The target was a DUF982 domain-containing protein from Ciceribacter.

Target sequence: MEDHMNELHITWCKPVIIRLPSGLTRRFDGPYEAKDFLENEWPLRRGRHRDNASRQCEAALKRIGSAEIAREAFIAAAIEADCYDTGEIAAAA

Starting minibinder sequence: MKLTLDEAATLFRILIRGYVIVKVARKKTRSGEKAEELRRMEEELDELLDKVGKEIEKLQEEERRSS

Modelled complex:
Amino acid sequence: MEDHMNELHITWCKPVIIRLPSGLTRRFDGPYEAKDFLENEWPLRRGRHRDNASRQCEAALKRIGSAEIAREAFIAAAIEADCYDTGEIAAAA
Amino acid sequence: MKLTLDEAATLFRILIRGYVIVKVARKKTRSGEKAEELRRMEEELDELLDKVGKEIEKLQEEERRSS
Repeated sequence: MEDHMNELHITWCKPVIIRLPSGLTRRFDGPYEAKDFLENEWPLRRGRHRDNASRQCEAALKRIGSAEIAREAFIAAAIEADCYDTGEIAAAA
Repeated sequence: MKLTLDEAATLFRILIRGYVIVKVARKKTRSGEKAEELRRMEEELDELLDKVGKEIEKLQEEERRSS
């Protein structure tokens, strides 16, 4: 039980912020929330970077892959979906 | 040429930074020859990210099977 809860608490050194087409922002602190969002709420139906991110998040949760590789893969998926918020993009008017 | 898992992960991270930079530059450059060049750069980065991501998965699988 404690190991399962530790998987749910796997966190990234720095969170990932995305901005959805609706204008809402979402903060992701780790691969668990990211994988759930990629699978259930992602704005693109298909995407090779989305698929890679889901697999890397799963690998990180199973301790087969690195949490930081999953973070980078999630960023690539967000860029593919045009919703990665770098601050510069959000601040540009 | 064969990369280690650590090298592939580093390359992946570098490519993502370039992808962000090109995306930002495209927001600032909407038309003309430079805009077309940036669009092509983005397409090339997208393809390289896919290839490196697949290589990372392959290297992870090889490490798992040899355990």

All structures and binding effects described here were computed rather than measured.

The first mutation was Gly53Met, and predicted binding improved relative to the starting design. Gly53, in the binder's second helix, had only grazed the target's Asn52. Methionine packed against that residue and also reached the target's Gln56 and Ala73, suggesting that its long, flexible side chain filled space that glycine had left empty. Among the accompanying shifts, binder residues Asp50 and Lys54 gained hydrogen bonds to Asn52 and Phe12 met the target's Ala76, while binder Glu47 lost a salt bridge to target Arg48. This variant became the baseline.

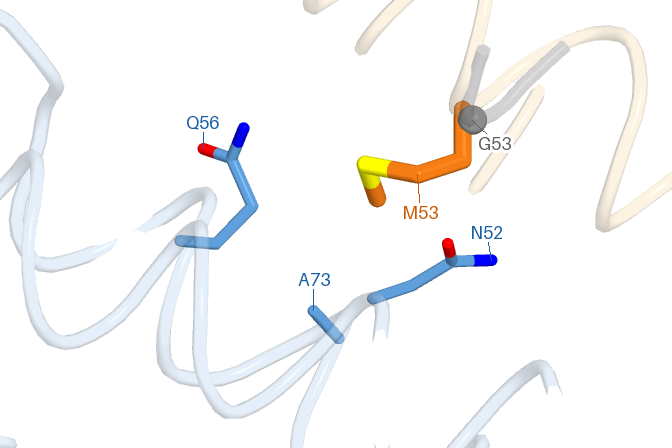
Gly53Met beside target Asn52, Gln56 and Ala73, with the old side chain in gray, the new one in orange and the target's residues in blue. Here and below, any dashes link polar atoms that lie close in one sampled model; the text counts only contacts that most of the models share.

Asp50Ser was predicted to destabilize the complex. In the baseline, this second-helix aspartate lay against the target's Arg48, formed a salt bridge with it and hydrogen-bonded to the target's Asn52. Serine still touched Arg48 and made a hydrogen bond to it, but the charge pairing disappeared, as did the bonds to Asn52 from both this position and binder Lys54. A short, neutral hydroxyl apparently could not replace a carboxylate that engaged both neighbors, even though the salt bridge from binder Glu47 to Arg48 returned. Asp50 was retained.

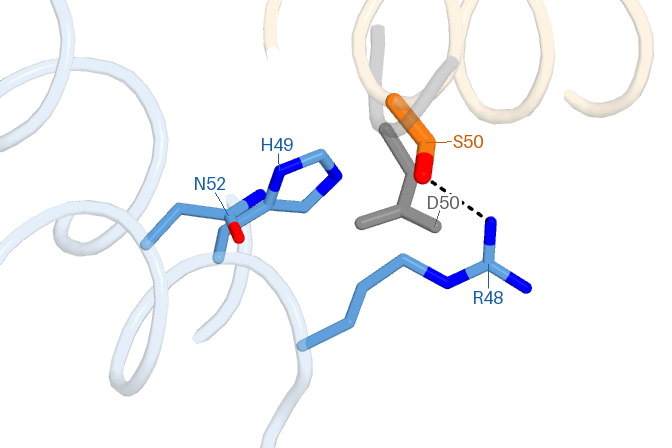
Asp50Ser with the target's Arg48, His49 and Asn52.

In silico, the affinity of the Arg17Gly variant was on par with the baseline. Arg17, in the binder's first helix, made only glancing contact with the target's Ile89 and Ala92, and glycine had no steady partner. The arginine therefore seemed to contribute little in this setting. The mutation was not kept.

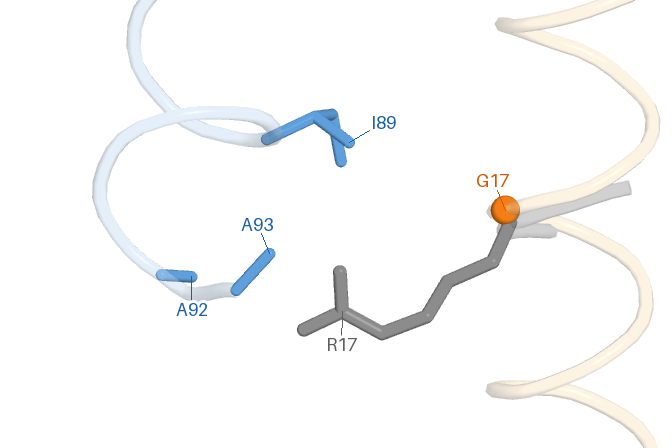
Arg17Gly with the target's Ile89, Ala92 and Ala93.

Applied to the baseline, Val20Leu favored binding in the prediction. Valine at this first-helix position had rested on the target's helical Ile79 and on Thr86 and Ile89 further along that chain. Leucine kept both isoleucines and exchanged Thr86 for the target's loop residue Tyr84. Nearby, binder Tyr19 gained contact with target His49, and binder Lys23 formed a hydrogen bond to the backbone of target Glu80. The gain may have come from a better fit to this largely hydrophobic patch together with the neighboring adjustments. The baseline now carried Gly53Met/Val20Leu.

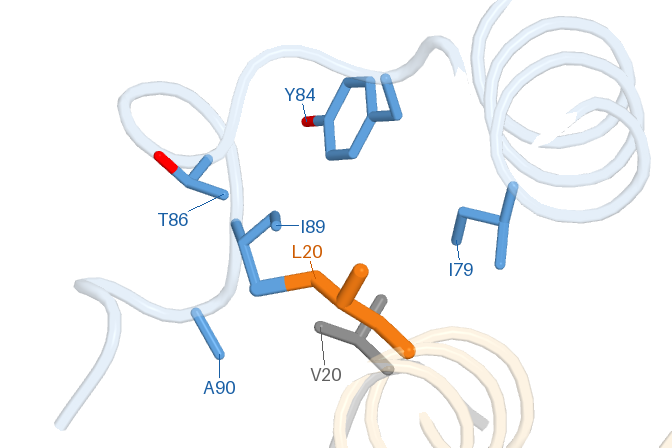
Val20Leu among target residues Ile79, Tyr84, Thr86, Ile89 and Ala90.

For Phe12Tyr, predicted binding was essentially unchanged from the new baseline. The phenylalanine ring projected from the first helix onto Glu72, Ala73 and Ala76 of a target helix. Tyrosine held Glu72 and Ala73 but lost Ala76, while binder Asp46 gained packing against target His49. The added hydroxyl appeared to be tolerated without offering an advantage, and phenylalanine stayed.

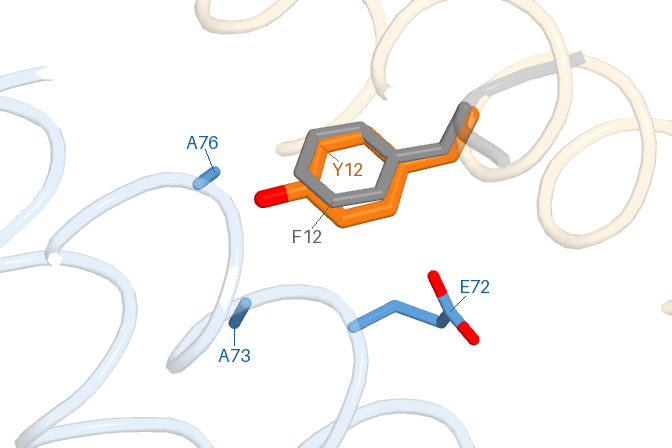
Phe12Tyr beside the target's Glu72, Ala73 and Ala76.

Phe12Lys strongly destabilized the modelled complex. Lysine touched only the target's Ala73, giving up the ring's contacts with Glu72 and Ala76, and it formed no salt bridge with Glu72 despite their opposite charges. Alanines on a helix present a shallow, nonpolar surface that a broad ring can cover. A slender, charged side chain probably covered it poorly and paid a price for shedding water there. The variant was discarded.

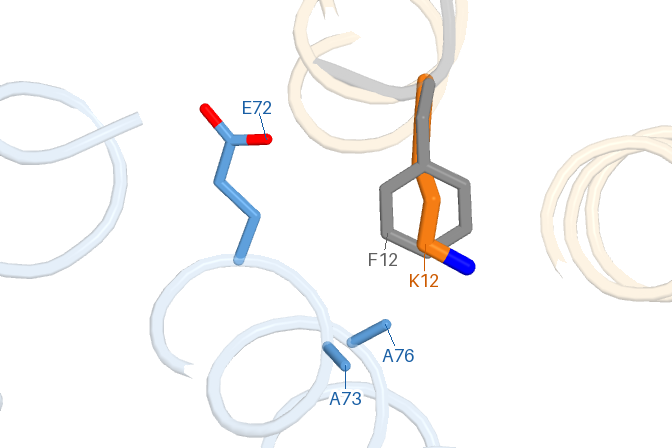
Phe12Lys beside the target's Glu72, Ala73 and Ala76.

The computed affinity of the Asp46Ser variant was close to that of the baseline. Asp46, in the second helix, formed a salt bridge with the target's Arg48 and hydrogen bonds with its His49, but also sat near the like charge of its Glu80. Serine preserved the hydrogen bonding and removed both the attraction and the repulsion. Elsewhere, binder Asp50 lost its salt bridge to Arg48, and binder Lys27 gained one to target Asp82. These changes may have offset one another, and the aspartate was left in place.

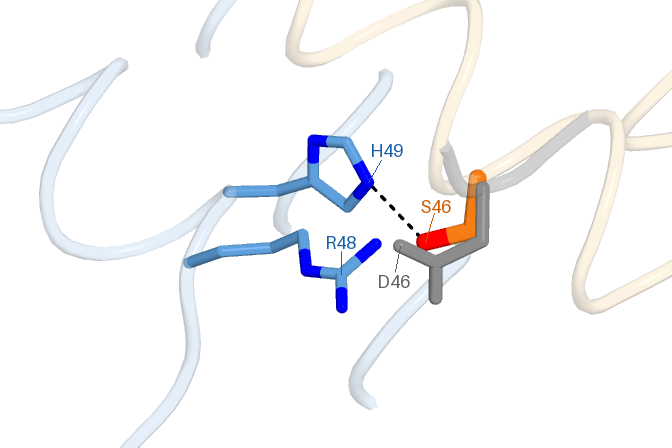
Asp46Ser with the target's Arg48 and His49.

Tyr19Phe was predicted to be neutral for binding. The tyrosine, in the first helix, lay against the target's His49, Ile79 and Glu80, whereas phenylalanine retained only Ile79. The hydroxyl and the contacts with the polar neighbors thus seemed dispensable as long as a ring still met the isoleucine. The baseline kept Tyr19.

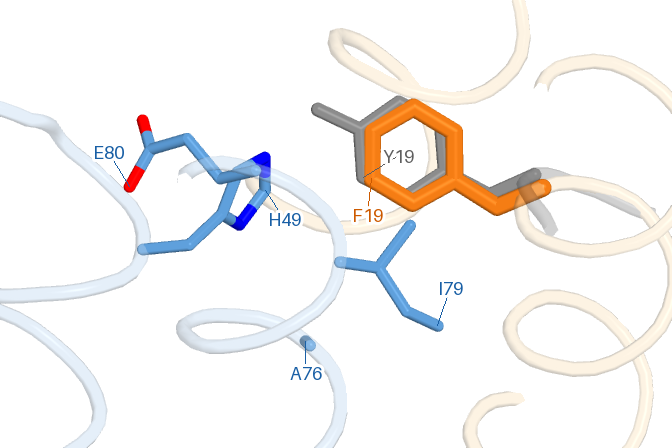
Tyr19Phe among target residues His49, Ala76, Ile79 and Glu80.

With Tyr19Arg, predicted binding weakened relative to the baseline. Arginine merely brushed the target's Ile79 and no longer packed against His49 or Glu80. The losses extended to other binder residues: Phe12 left target Ala76, Lys23 lost its hydrogen bond to the Glu80 backbone, and Asp46 lost its salt bridge to target Arg48. A new salt bridge from binder Lys27 to target Asp82 did not make up the difference. Read alongside Tyr19Phe, this suggested that nonpolar packing on Ile79 was the position's main contribution. The mutation was dropped.

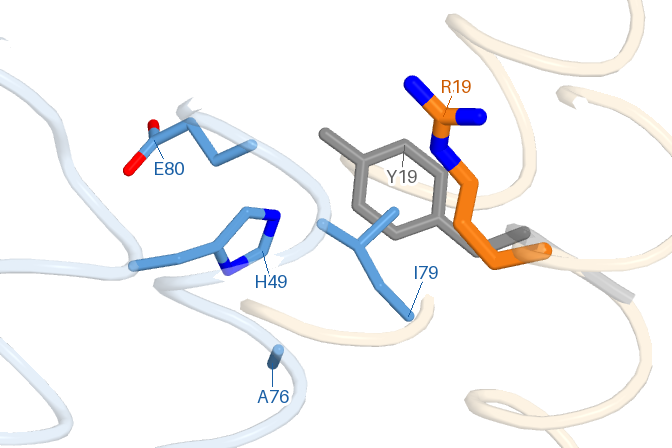
Tyr19Arg among target residues His49, Ala76, Ile79 and Glu80.

Leu20Trp left the computed stability of the complex about the same. Tryptophan maintained contact with the target's Ile79 and Tyr84 and touched Thr86 in place of Ile89, while binder Glu47 regained its salt bridge to target Arg48. The patch, formed partly by loop residues, seemed open or adaptable enough to accept a much larger side chain without rewarding the bulk. Leucine remained.

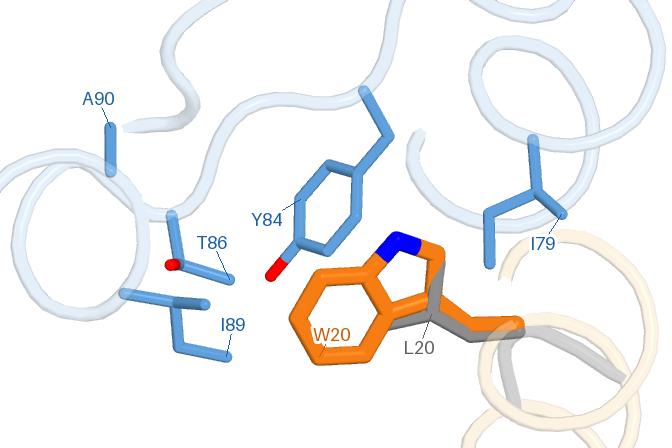
Leu20Trp with the target's Ile79, Tyr84, Thr86, Ile89 and Ala90.

In silico, the Lys54His variant roughly matched the baseline in affinity. In this baseline, Lys54 of the second helix had no steady hydrogen bond to the target's Asn52 and lay near the target's positively charged Arg55. Histidine, which is mostly uncharged at neutral pH, removed that pairing of like charges but only skimmed Asn52 and Arg55. Any repulsion relieved was probably small, and the mutation was not adopted.

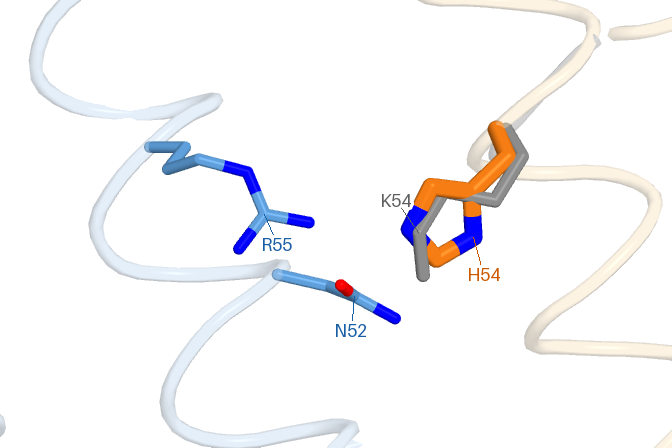
Lys54His beside the target's Asn52 and Arg55.

Applied to the baseline, Lys54Phe was binding-neutral in the model. Phenylalanine also removed the positive charge near the target's Arg55, but found no lasting contact of its own. Binder Leu20 picked up target Thr86, while binder Asp46 lost its backbone hydrogen bond with target His49 and binder Asp50 its salt bridge with target Arg48. Position 54 apparently offered a ring no useful surface to cover, and lysine was retained.

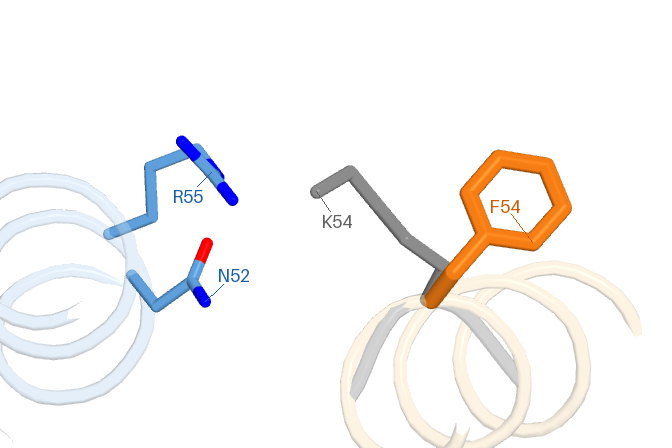
Lys54Phe beside the target's Asn52 and Arg55.

For Leu20Phe, the binding prediction showed no clear change from the baseline. Phenylalanine preserved leucine's contacts with the target's Ile79, Tyr84 and Ile89 and extended to Ala90, and binder Arg17 settled against Ile89. Wider coverage of the target's loop residues appeared to add little, in keeping with the neutral effect of tryptophan. The variant was not carried forward.

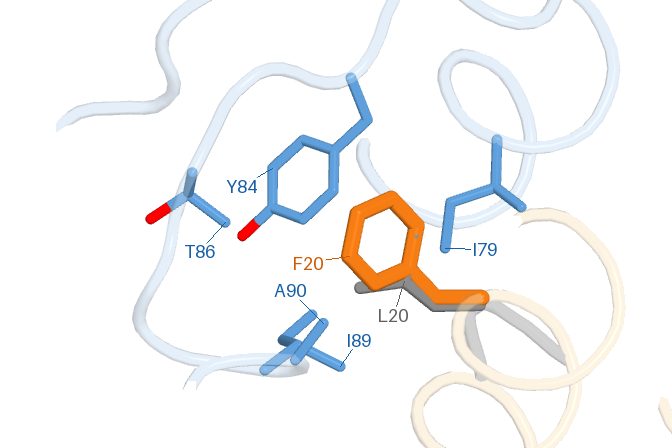
Leu20Phe with the target's Ile79, Tyr84, Thr86, Ile89 and Ala90.

Leu20Ala left the modelled complex about as stable as the baseline. Alanine still touched the target's Ile79 and Ile89 but lost Tyr84. This cautioned against crediting the earlier gain from Val20Leu to the Tyr84 contact alone, and the contacts did not explain why alanine matched leucine when valine had not. One possibility was that valine, branched at its beta carbon, suited the binder's helix less well than the other residues tried. Leu20 stayed in the baseline.

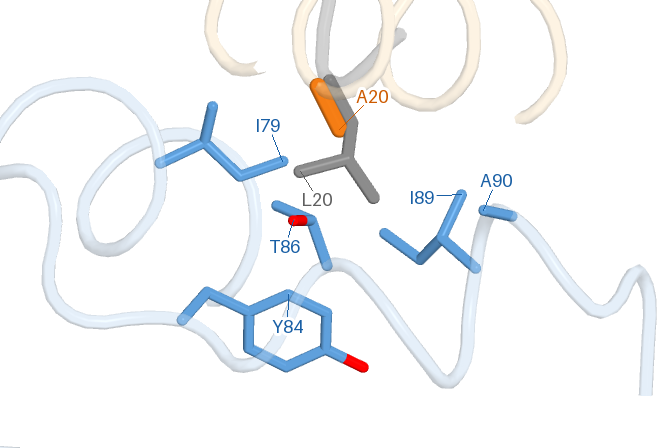
Leu20Ala with the target's Ile79, Tyr84, Thr86, Ile89 and Ala90.

The predicted affinity of the Glu47Phe variant was level with the baseline. Glutamate and phenylalanine at this second-helix position each made only marginal contact with the target's Arg48. The salt bridge from Glu47 had come and gone in earlier variants without tracking their outcomes, which also pointed to a peripheral role. Glutamate was kept.

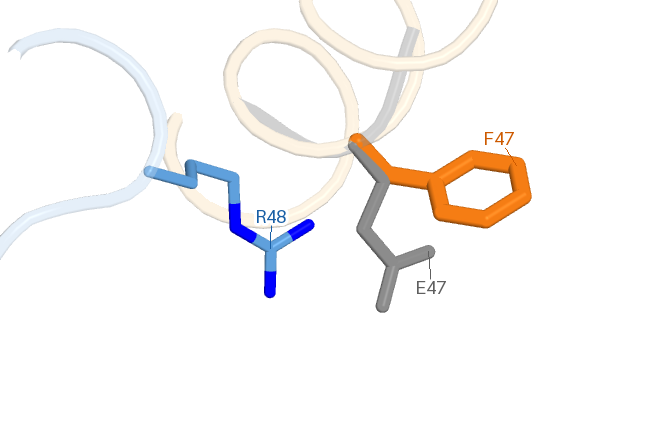
Glu47Phe beside the target's Arg48.

Glu44Ile neither favored nor disfavored binding in the calculation. Neither side chain at this binder position had a steady contact with the target, which probably accounted for the result. Backbone hydrogen bonds between binder Lys23 and target Glu80 and between binder Asp46 and target His49 were lost, as was the close approach of Asp46 to Glu80, with no evident net effect. The mutation was set aside.

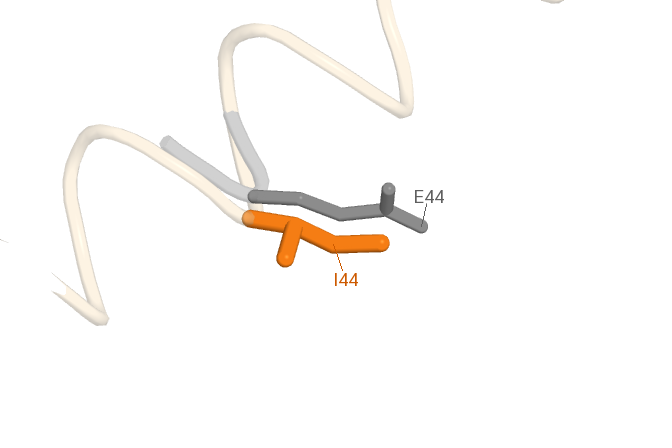
Glu44Ile on the binder, with no target residue near enough to be drawn.

The best design overall was Gly53Met/Val20Leu, which was predicted to bind far better than the starting design and had a confidently modelled interface.

Final sequence: MKLTLDEAATLFRILIRGYLIVKVARKKTRSGEKAEELRRMEEELDELLDKVMKEIEKLQEEERRSS

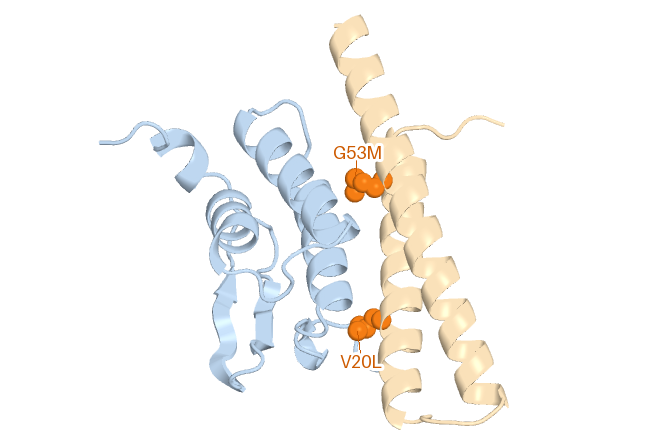
The final complex, with the target in pale blue, the binder in pale orange and the side chains introduced by Gly53Met/Val20Leu as orange spheres.

Taken together, the predictions favored a binder whose first helix laid nonpolar side chains along the target helix running from Ile69 to Glu80. Aromatic rings suited binder position 12, over target Glu72, Ala73 and Ala76, and position 19, against target Ile79; either phenylalanine or tyrosine served at each. At position 20, leucine was preferred to valine, and alanine, phenylalanine and tryptophan did about as well as leucine. Binder residues Ala9, Arg13, Ile16 and Lys23 completed this face but were not varied.

On the second helix, the predictions favored methionine over glycine at position 53, where it reached the target's Asn52 and Gln56, and aspartate over serine at position 50, where it engaged the target's Arg48 and Asn52. Either aspartate or serine at position 46 supplied hydrogen bonds to target His49. The substitutions tried at the peripheral binder positions 17, 44, 47 and 54 brought no predicted benefit. The changes to avoid were removing the carboxylate at position 50 and replacing an aromatic ring with a long, positively charged side chain at position 19 or, above all, at position 12.